# Side-chain substitutions in a minibinder against a Cgl0159-like protein

The target was a Cgl0159-like domain-containing protein from Actinomycetota.

Target sequence: MLSSLTDKQYNELIQARLKSPESFRKALVNRKRRKLIGKDGRLLIVAADHTARGIISAGSEKYIIANRRLLLDRLVRSLSNPNVDGVLASADIVEELAWLGALESKLVFGTMNRGGYLGTTWGLDDPVTAYDADSIAELGLDAGKVLVRFEDTDIGVGRTIEYVVEAMRLLAERKIVCLVEPLPYKKDANGMPMLDKSTDRLDKIVSITAGFGSSASYTWLKLPSWTNHTTLRESTTLPILLLGGDPGENLDATFEEWRSALQIPNVIGLVAGRPLLYPFDNDVERSVDRAARLVHVSGA

Starting binder sequence: VPKLTPEQQEEAYRAYLAVTQARYNLNPEHIQDDEGGGNPNVDPDEEPSPEVKALIELRKAVQQLILEGR

This is the structural model for those sequences.
């Protein structure tokens, strides 16, 4: 099992892109699979779809996620932990991890919409431009992931809801989970969208999202860890994975939020990126092991 | 209220996106990522410039045209 990424391996990956492009799909399709739900009913998923949405900073480090060599090394180190169940990423990263042999017996969640990326035509209109339901099924991915930013006055949001519902329908037809991330947004005084961390708003958008489409049987939710516990417990019966956000310097506070929320029965795990891959102390193995113990050992 | 043809609807929506992009280009420090990362020194209540105010109003007008023209 690969436990870190050497410069030689990174250079071999670059050569494979040039000389053997078909090897990436082959590695992904032929990987050893696992069941979606394991022995304890809990999941730890490492999130790495940031670059596809133009997110390249972590904490005070403005460009750290744009370093692909470093990102792949941190992902390989994370995935070498047997208590990490899988990864959420865009196709480029998924294929690279598969080629490196890092996805054997791991779940793969494919990011689907990324049209609304950071700093461009951000009218909250976010079409499917990465994985789609056909490619998720054909490549043997385990789930799709979609994002909807709820801002009540923006007509682009309605288009995004249509894209999300279509993705959900097509995945459900194939009995594949759609992980839906509904995020509450408002506009600042300059009309710029910003995350609305008020707890009242999240009850509303969770309720709306749970009602998407003609069935919720294959719908899971990705929700903020700062969500009110009554909301998590009482607003839906759908399975919930908690996201991590950008931790800055206070990783302990992030872990306390997760610990508390994981006690709620329909909170079945974490889907976390920067807190695990870019911890302030730069110790990926420690942060990932700590998260794995929280998800799988505590049973919270 | 006159209906817009499908071609006119798409043209109006492209204008809506262009006005939105112009507003983003004037406010790069206000951009936040989906996980709450952004510039902590930005005041969300900061008074917009006259140029930004004009873009906010233009965007509202275009949005109203789209909705009323359905």
């Amino acid at each position: 099992m690969l436990s870190s990424l050497t410069d030689k391996q990174y250079n071999e990956l670059i050569q494979a892109r040039l000389k053997s492009p078909e090897s990436f799909r082959k590695a992904l399709v032929n990987r050893k699979r696992r069941k979606l739900i394991g022995k304890d009913g809990r999941l730890l998923i490492v999130a790495a779809d940031h670059t596809a949405r133009g997110i390249i900073s972590a904490g005070s480090e403005k460009y750290i996620i744009a370093n692909r060599r470093l990102l792949l090394d941190r992902l390989v180190r994370s995935l070498s932990n047997p208590n990490v169940d899988g990864v959420l990423a865009s196709a480029d990263i998924v294929e690279e991890l598969a080629w490196l042999g890092a996805l054997e017996s791991k779940l793969v969640f494919g990011t689907m919409n990324r049209g609304g990326y950071l700093g461009t035509t951000w009218g909250l209109d976010d079409p499917v431009t990465a994985y789609d339901a056909d490619s998720i099924a054909e490549l043997g991915l385990d789930a799709g992931k979609v994002l909807v930013r709820f801002e009540d006055t923006d007509i682009g949001v309605g288009r995004t809801i249509e894209y999300v519902v279509e993705a959900m329908r097509l995945l459900a037809e194939r009995k594949i989970v759609c992980l839906v991330e509904p995020l509450p947004y408002k506009k600042d005084a300059n009309g710029m969208p910003m995350l609305d961390k008020s707890t009242d708003r999240l009850d509303k958008i969770v309720s709306i999202t749970a009602g998407f489409g003609s069935s919720a049987s294959y719908t899971w939710l990705k929700l903020p860890s700062w969500t009110n516990h009554t909301t998590l417990r009482e607003s839906t019966t759908l399975p919930i994975l908690l996201l991590g956000g950008d931790p800055g310097e206070n990783l302990d506070a992030t872990f306390e939020e997760w610990r508390s929320a994981l006690q709620i029965p329909n909170v079945i795990g974490l889907v976390a990126g920067r807190p695990l891959l870019y911890p302030f102390d730069n110790d990926v193995e420690r942060s990932v092991d700590r998260a794995a113990r929280l998800v799988h050992v505590s049973g919270a | 209220v006159p209906k817009l043809t499908p071609e006119q609807q798409e043209e109006a929506y492209r204008a809506y996106l262009a006005v939105t992009q112009a507003r983003y280009n004037l406010n790069p420090e206000h951009i936040q990522d989906d996980e709450g990362g952004g510039n902590p020194n930005v005041d969300p209540d900061e008074e917009p410039s006259p140029e930004v105010k004009a873009l906010i109003e233009l965007r509202k007008a275009v949005q109203q045209l789209i909705l009323e023209g359905r």

All structures and binding changes described here came from computational prediction rather than laboratory measurement.

## 1. Y13V

Y13V, in the binder's first helix, underperformed the starting design by a wide margin in silico. The tyrosine had hydrogen-bonded to target D125 and rested against D125, I155 and R159. With valine, the binder could not be placed reliably on the target. A short side chain lacking both ring and hydroxyl probably could not span this patch, and the start remained the working design.

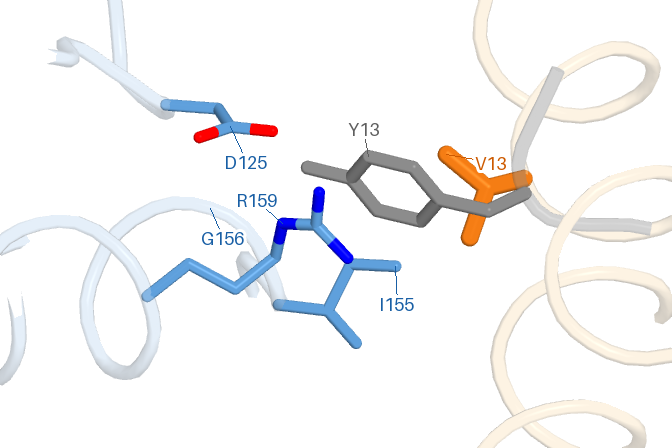
Y13V is shown with the old side chain in gray, the new one in orange, and target D125, I155, G156 and R159 in blue. Dashes in these pictures mark polar contacts in a single prediction; the description keeps to bonds found in a majority of the models.

## 2. Q21Y

The first-helix mutant Q21Y underperformed the working design and was dropped. Glutamine had hydrogen-bonded to the backbone of target G119 and T121 and touched T120 and T121. Tyrosine kept only the packing against T121, and binder N27 lost contact with target M192. The exposed backbone here seemed better served by a flexible amide than by a bulky ring.

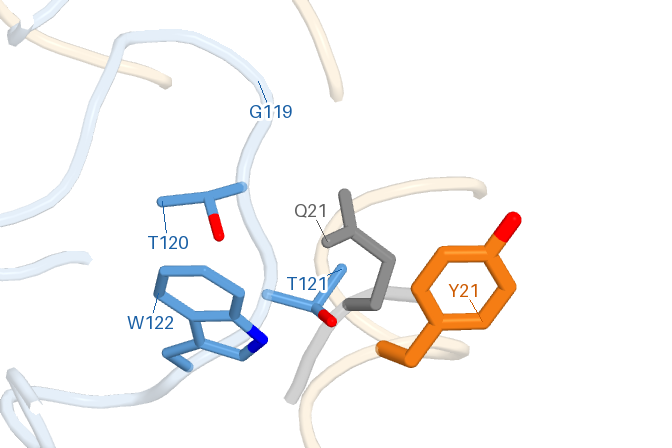
Q21Y is shown beside target G119, T120, T121 and W122.

## 3. E46L

In the binder's long loop between the helices, E46L left predicted binding about the same and was not kept. Both residues hydrogen-bonded to target N190 through their own backbone, which probably explained why the negative charge was dispensable.

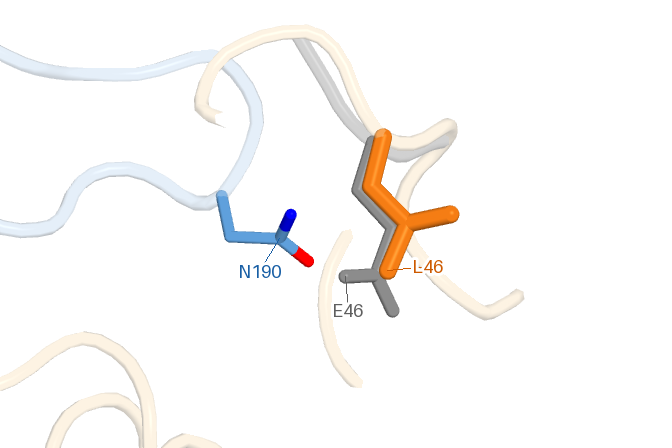
E46L is shown next to target N190.

## 4. D34W

The loop mutant D34W performed on a par with the working design. Aspartate's salt bridges to target R53 and R149 gave way to tryptophan packing against R149, L183 and Y185. Binder N27 gained a hydrogen bond to target N190, while binder E35 lost its contacts with target H50 and G245 and came near the like-charged E181. The new packing may have offset the lost polar interactions. D34 stayed.

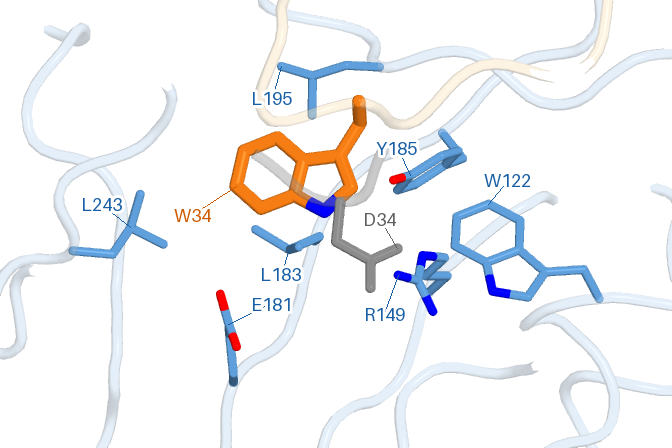
D34W is shown among target residues including R149, E181, L183 and Y185.

## 5. L67V

Near the end of the second helix, L67V made little difference in silico and was set aside. Leucine had leaned on target I155, which the shorter valine only grazed, and binder Q21 lost contact with target T120. Binder Y13, Y16, Q63 and I66 also covered I155, perhaps making the extra reach unnecessary.

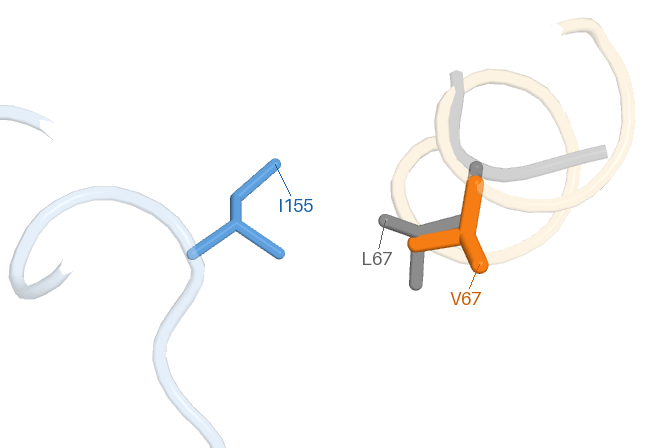
L67V is shown with target I155.

## 6. D34V

Back in the loop, D34V roughly matched the working design and was not adopted. In place of the salt bridges to target R53 and R149, valine contacted G115 and L147 and hydrogen-bonded through its backbone to Y185. Binder N27 traded packing against target N190 and M192 for a hydrogen bond to N190. Together with D34W, this suggested a mixed site that could accommodate either charge pairing or nonpolar contact.

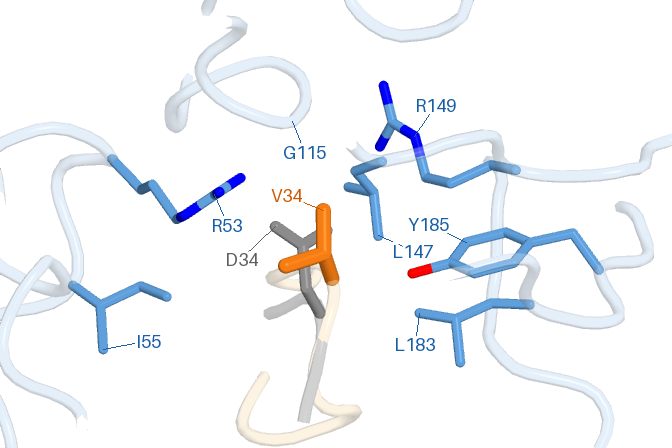
D34V is shown among target residues including R53, G115, L147, R149 and Y185.

## 7. P44L

With the loop substitution P44L, the binder underperformed in silico. Leucine preserved proline's backbone hydrogen bond to target A189 and its contact with M194, and even added packing against D188, so the contacts did not explain the result. Proline, which was retained, may have helped by restricting the loop's shape.

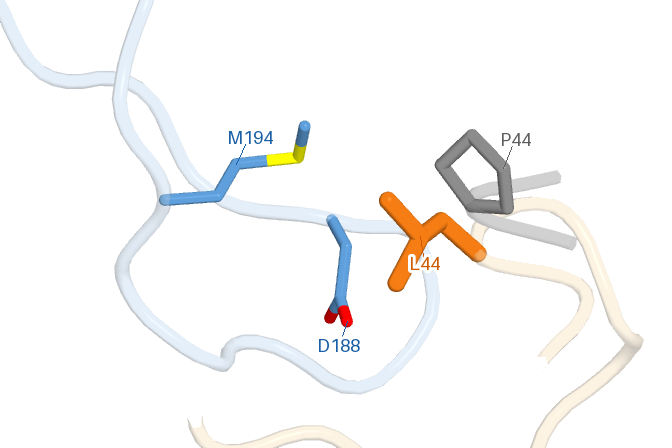
P44L is shown alongside target D188 and M194.

## 8. G36R

G36R, also in the loop, came out about level with the working design. Glycine had only brushed target L195, whereas arginine formed a salt bridge with D246 and hydrogen bonds to S57 and the backbone of G59. However, it lay near the positive target R274, and binder Q21 lost its hydrogen bonds to the target backbone and its contact with T120. Gains and losses plausibly cancelled, and glycine stayed.

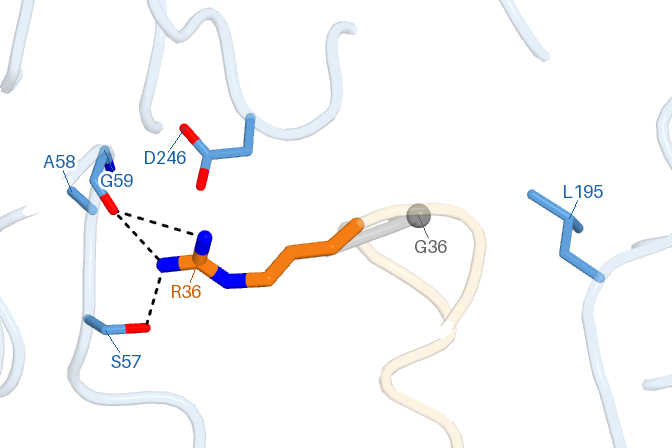
G36R is shown with target S57, A58, G59, L195 and D246.

## 9. I31K

The loop mutant I31K underperformed and was discarded. Isoleucine had sat against target L118 and G119, while lysine contacted W122 instead. Binder E35 gained packing against target R274, but binder Q21 and N27 both lost contacts. A branched hydrophobic residue probably suited the L118 surface better than a flexible, charged one.

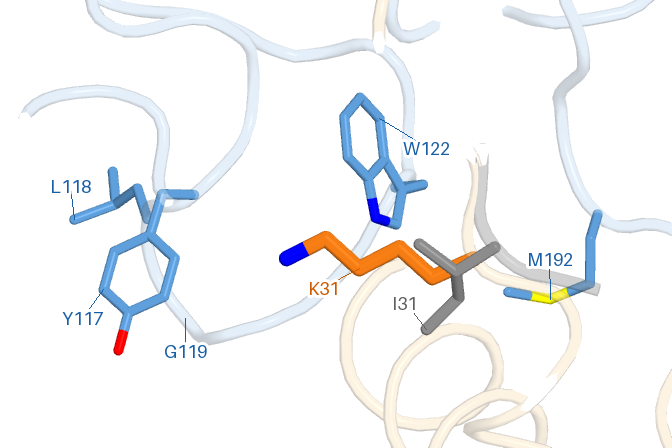
I31K is shown near target Y117, L118, G119, W122 and M192.

## 10. E46Y

The loop substitution E46Y severely underperformed in silico, so glutamate remained. The working design had a backbone hydrogen bond from this position to target N190, but the mutant yielded no dependable model of the complex. Since leucine had been tolerated, losing the charge was an unlikely cause. The larger aromatic ring may have disturbed the loop's fit.

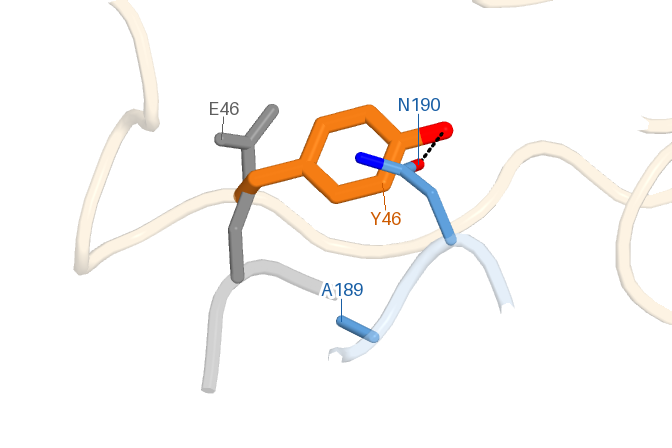
E46Y is shown beside target A189 and N190.

## 11. H30R

H30R, early in the loop, outperformed the working design in silico. Histidine's hydrogen bond to target D188 became a salt bridge, while packing against N190 and M192 persisted. Arginine is longer and more consistently positive than histidine, which likely made it a better partner for the carboxylate. This mutant became the working design.

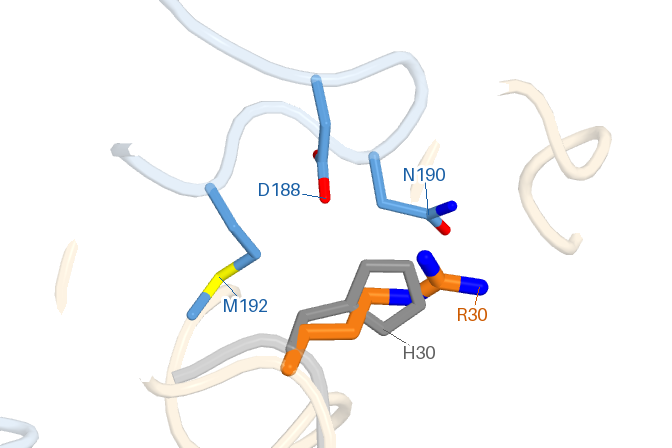
H30R is shown with target D188, N190 and M192.

## 12. K60E

Reversing a second-helix charge with K60E left predicted binding essentially unchanged from the new working design. Neither residue made lasting contact with the target, consistent with a position outside the interface. The substitution was not carried forward.

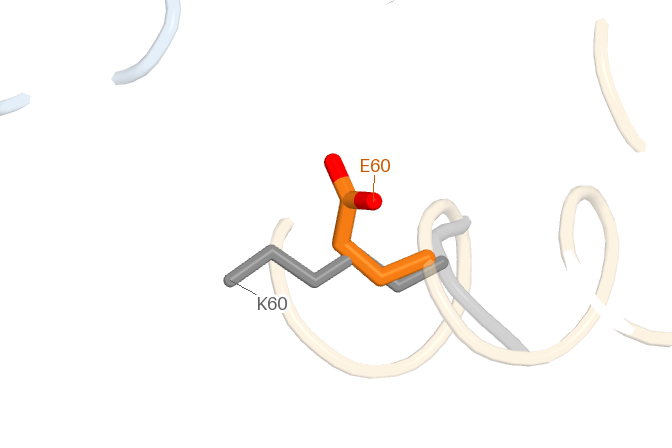
K60E is shown with no target residue close enough to draw.

## 13. T5S

Near the binder's N terminus, T5S was neutral in silico and was not kept. Neither threonine nor serine engaged the target steadily, so removing a methyl group probably mattered little.

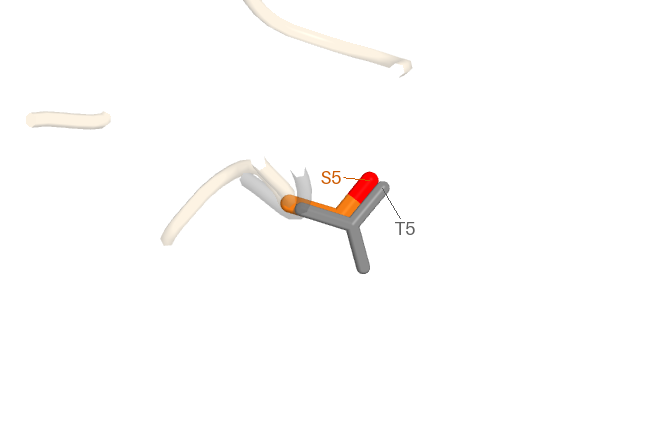
T5S is shown without any target residue in range.

## 14. D33N

The loop mutant D33N underperformed the working design. Aspartate had formed a salt bridge with target R274 and touched I55, whereas asparagine merely skimmed L118. Hydrogen bonds from binder Y16 to the target I155 backbone and from binder E35 to target H50 also disappeared, as did a like-charge approach between binder R23 and target K187. Because aspartate and asparagine are similar in size, the charge appeared to matter. D33 was retained.

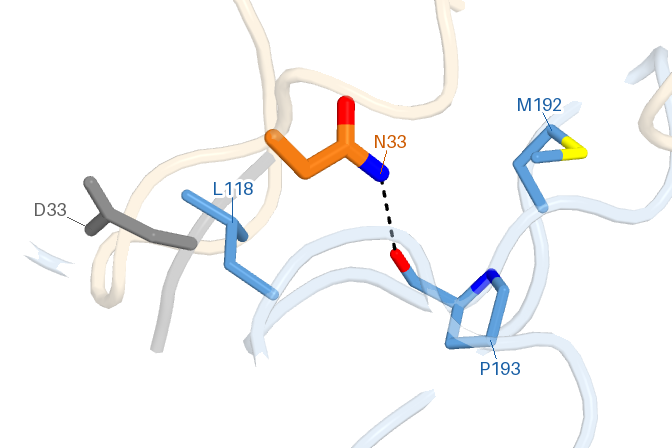
D33N is shown with the old binder overlaid on the new pose, near target L118, M192 and P193.

## 15. Y24F

In the first helix, Y24F performed much like the working design and was not adopted. The ring still lay against target T120, T121, M192 and P193, though contact with G119 was lost, as was that between binder D34 and target L183. The hydroxyl therefore seemed expendable.

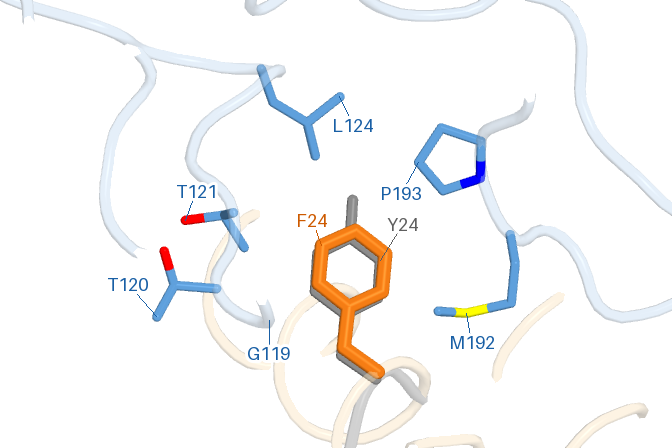
Y24F is shown among target G119, T120, T121, L124, M192 and P193.

## 16. R23I

With R23I in its first helix, the binder outperformed the working design in silico, and the substitution was kept. Arginine had hydrogen-bonded to the backbone of target G191 but sat near the positive K187. Isoleucine gave up that bond and kept the packing against G191. Binder Y16 and I56 gained contacts with target D154 and G191, respectively.

Relief of repulsion and the added packing may have outweighed several costs. Binder R59 lost its salt bridge to target D154, binder Y16 lost its hydrogen bond to the target I155 backbone, and binder D34 came near the negative target E181.

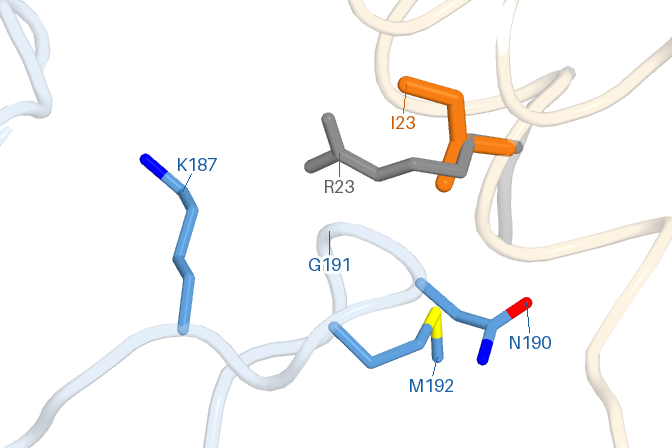
R23I is shown beside target K187, N190, G191 and M192.

## The final design and the target's preferences

The best design carried R23I/H30R and outperformed the start by a wide margin in silico, with a confidently predicted interface.

Final binder sequence: VPKLTPEQQEEAYRAYLAVTQAIYNLNPERIQDDEGGGNPNVDPDEEPSPEVKALIELRKAVQQLILEGR

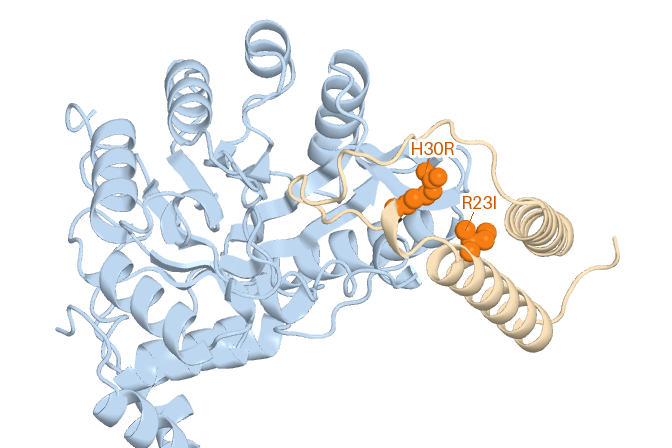
The whole final complex is shown with the target in pale blue, the binder in pale orange and the R23I/H30R side chains as orange spheres.

On the binder's first helix, the predictions favored tyrosine at position 13 against target D125, I155 and R159, and glutamine at 21 to hydrogen-bond with the target backbone. Either tyrosine or phenylalanine served at 24. In the binder's loop, they favored hydrophobic isoleucine at 31 and proline at 44.

The preferred charge depended on the local partner: arginine at binder position 30 for target D188, aspartate at 33 for target R274, and a nonpolar residue at 23 near target K187. Binder E35 also paired with target R53 and R274 in the final model, though it was never substituted. Binder position 34 accepted acidic or hydrophobic side chains, and extra contacts at 36 brought no net predicted gain.

The predictions argued against shrinking binder Y13 to valine, placing tyrosine at 21 or 46, putting a positive charge at 23 or 31, neutralizing D33, or exchanging P44 for leucine.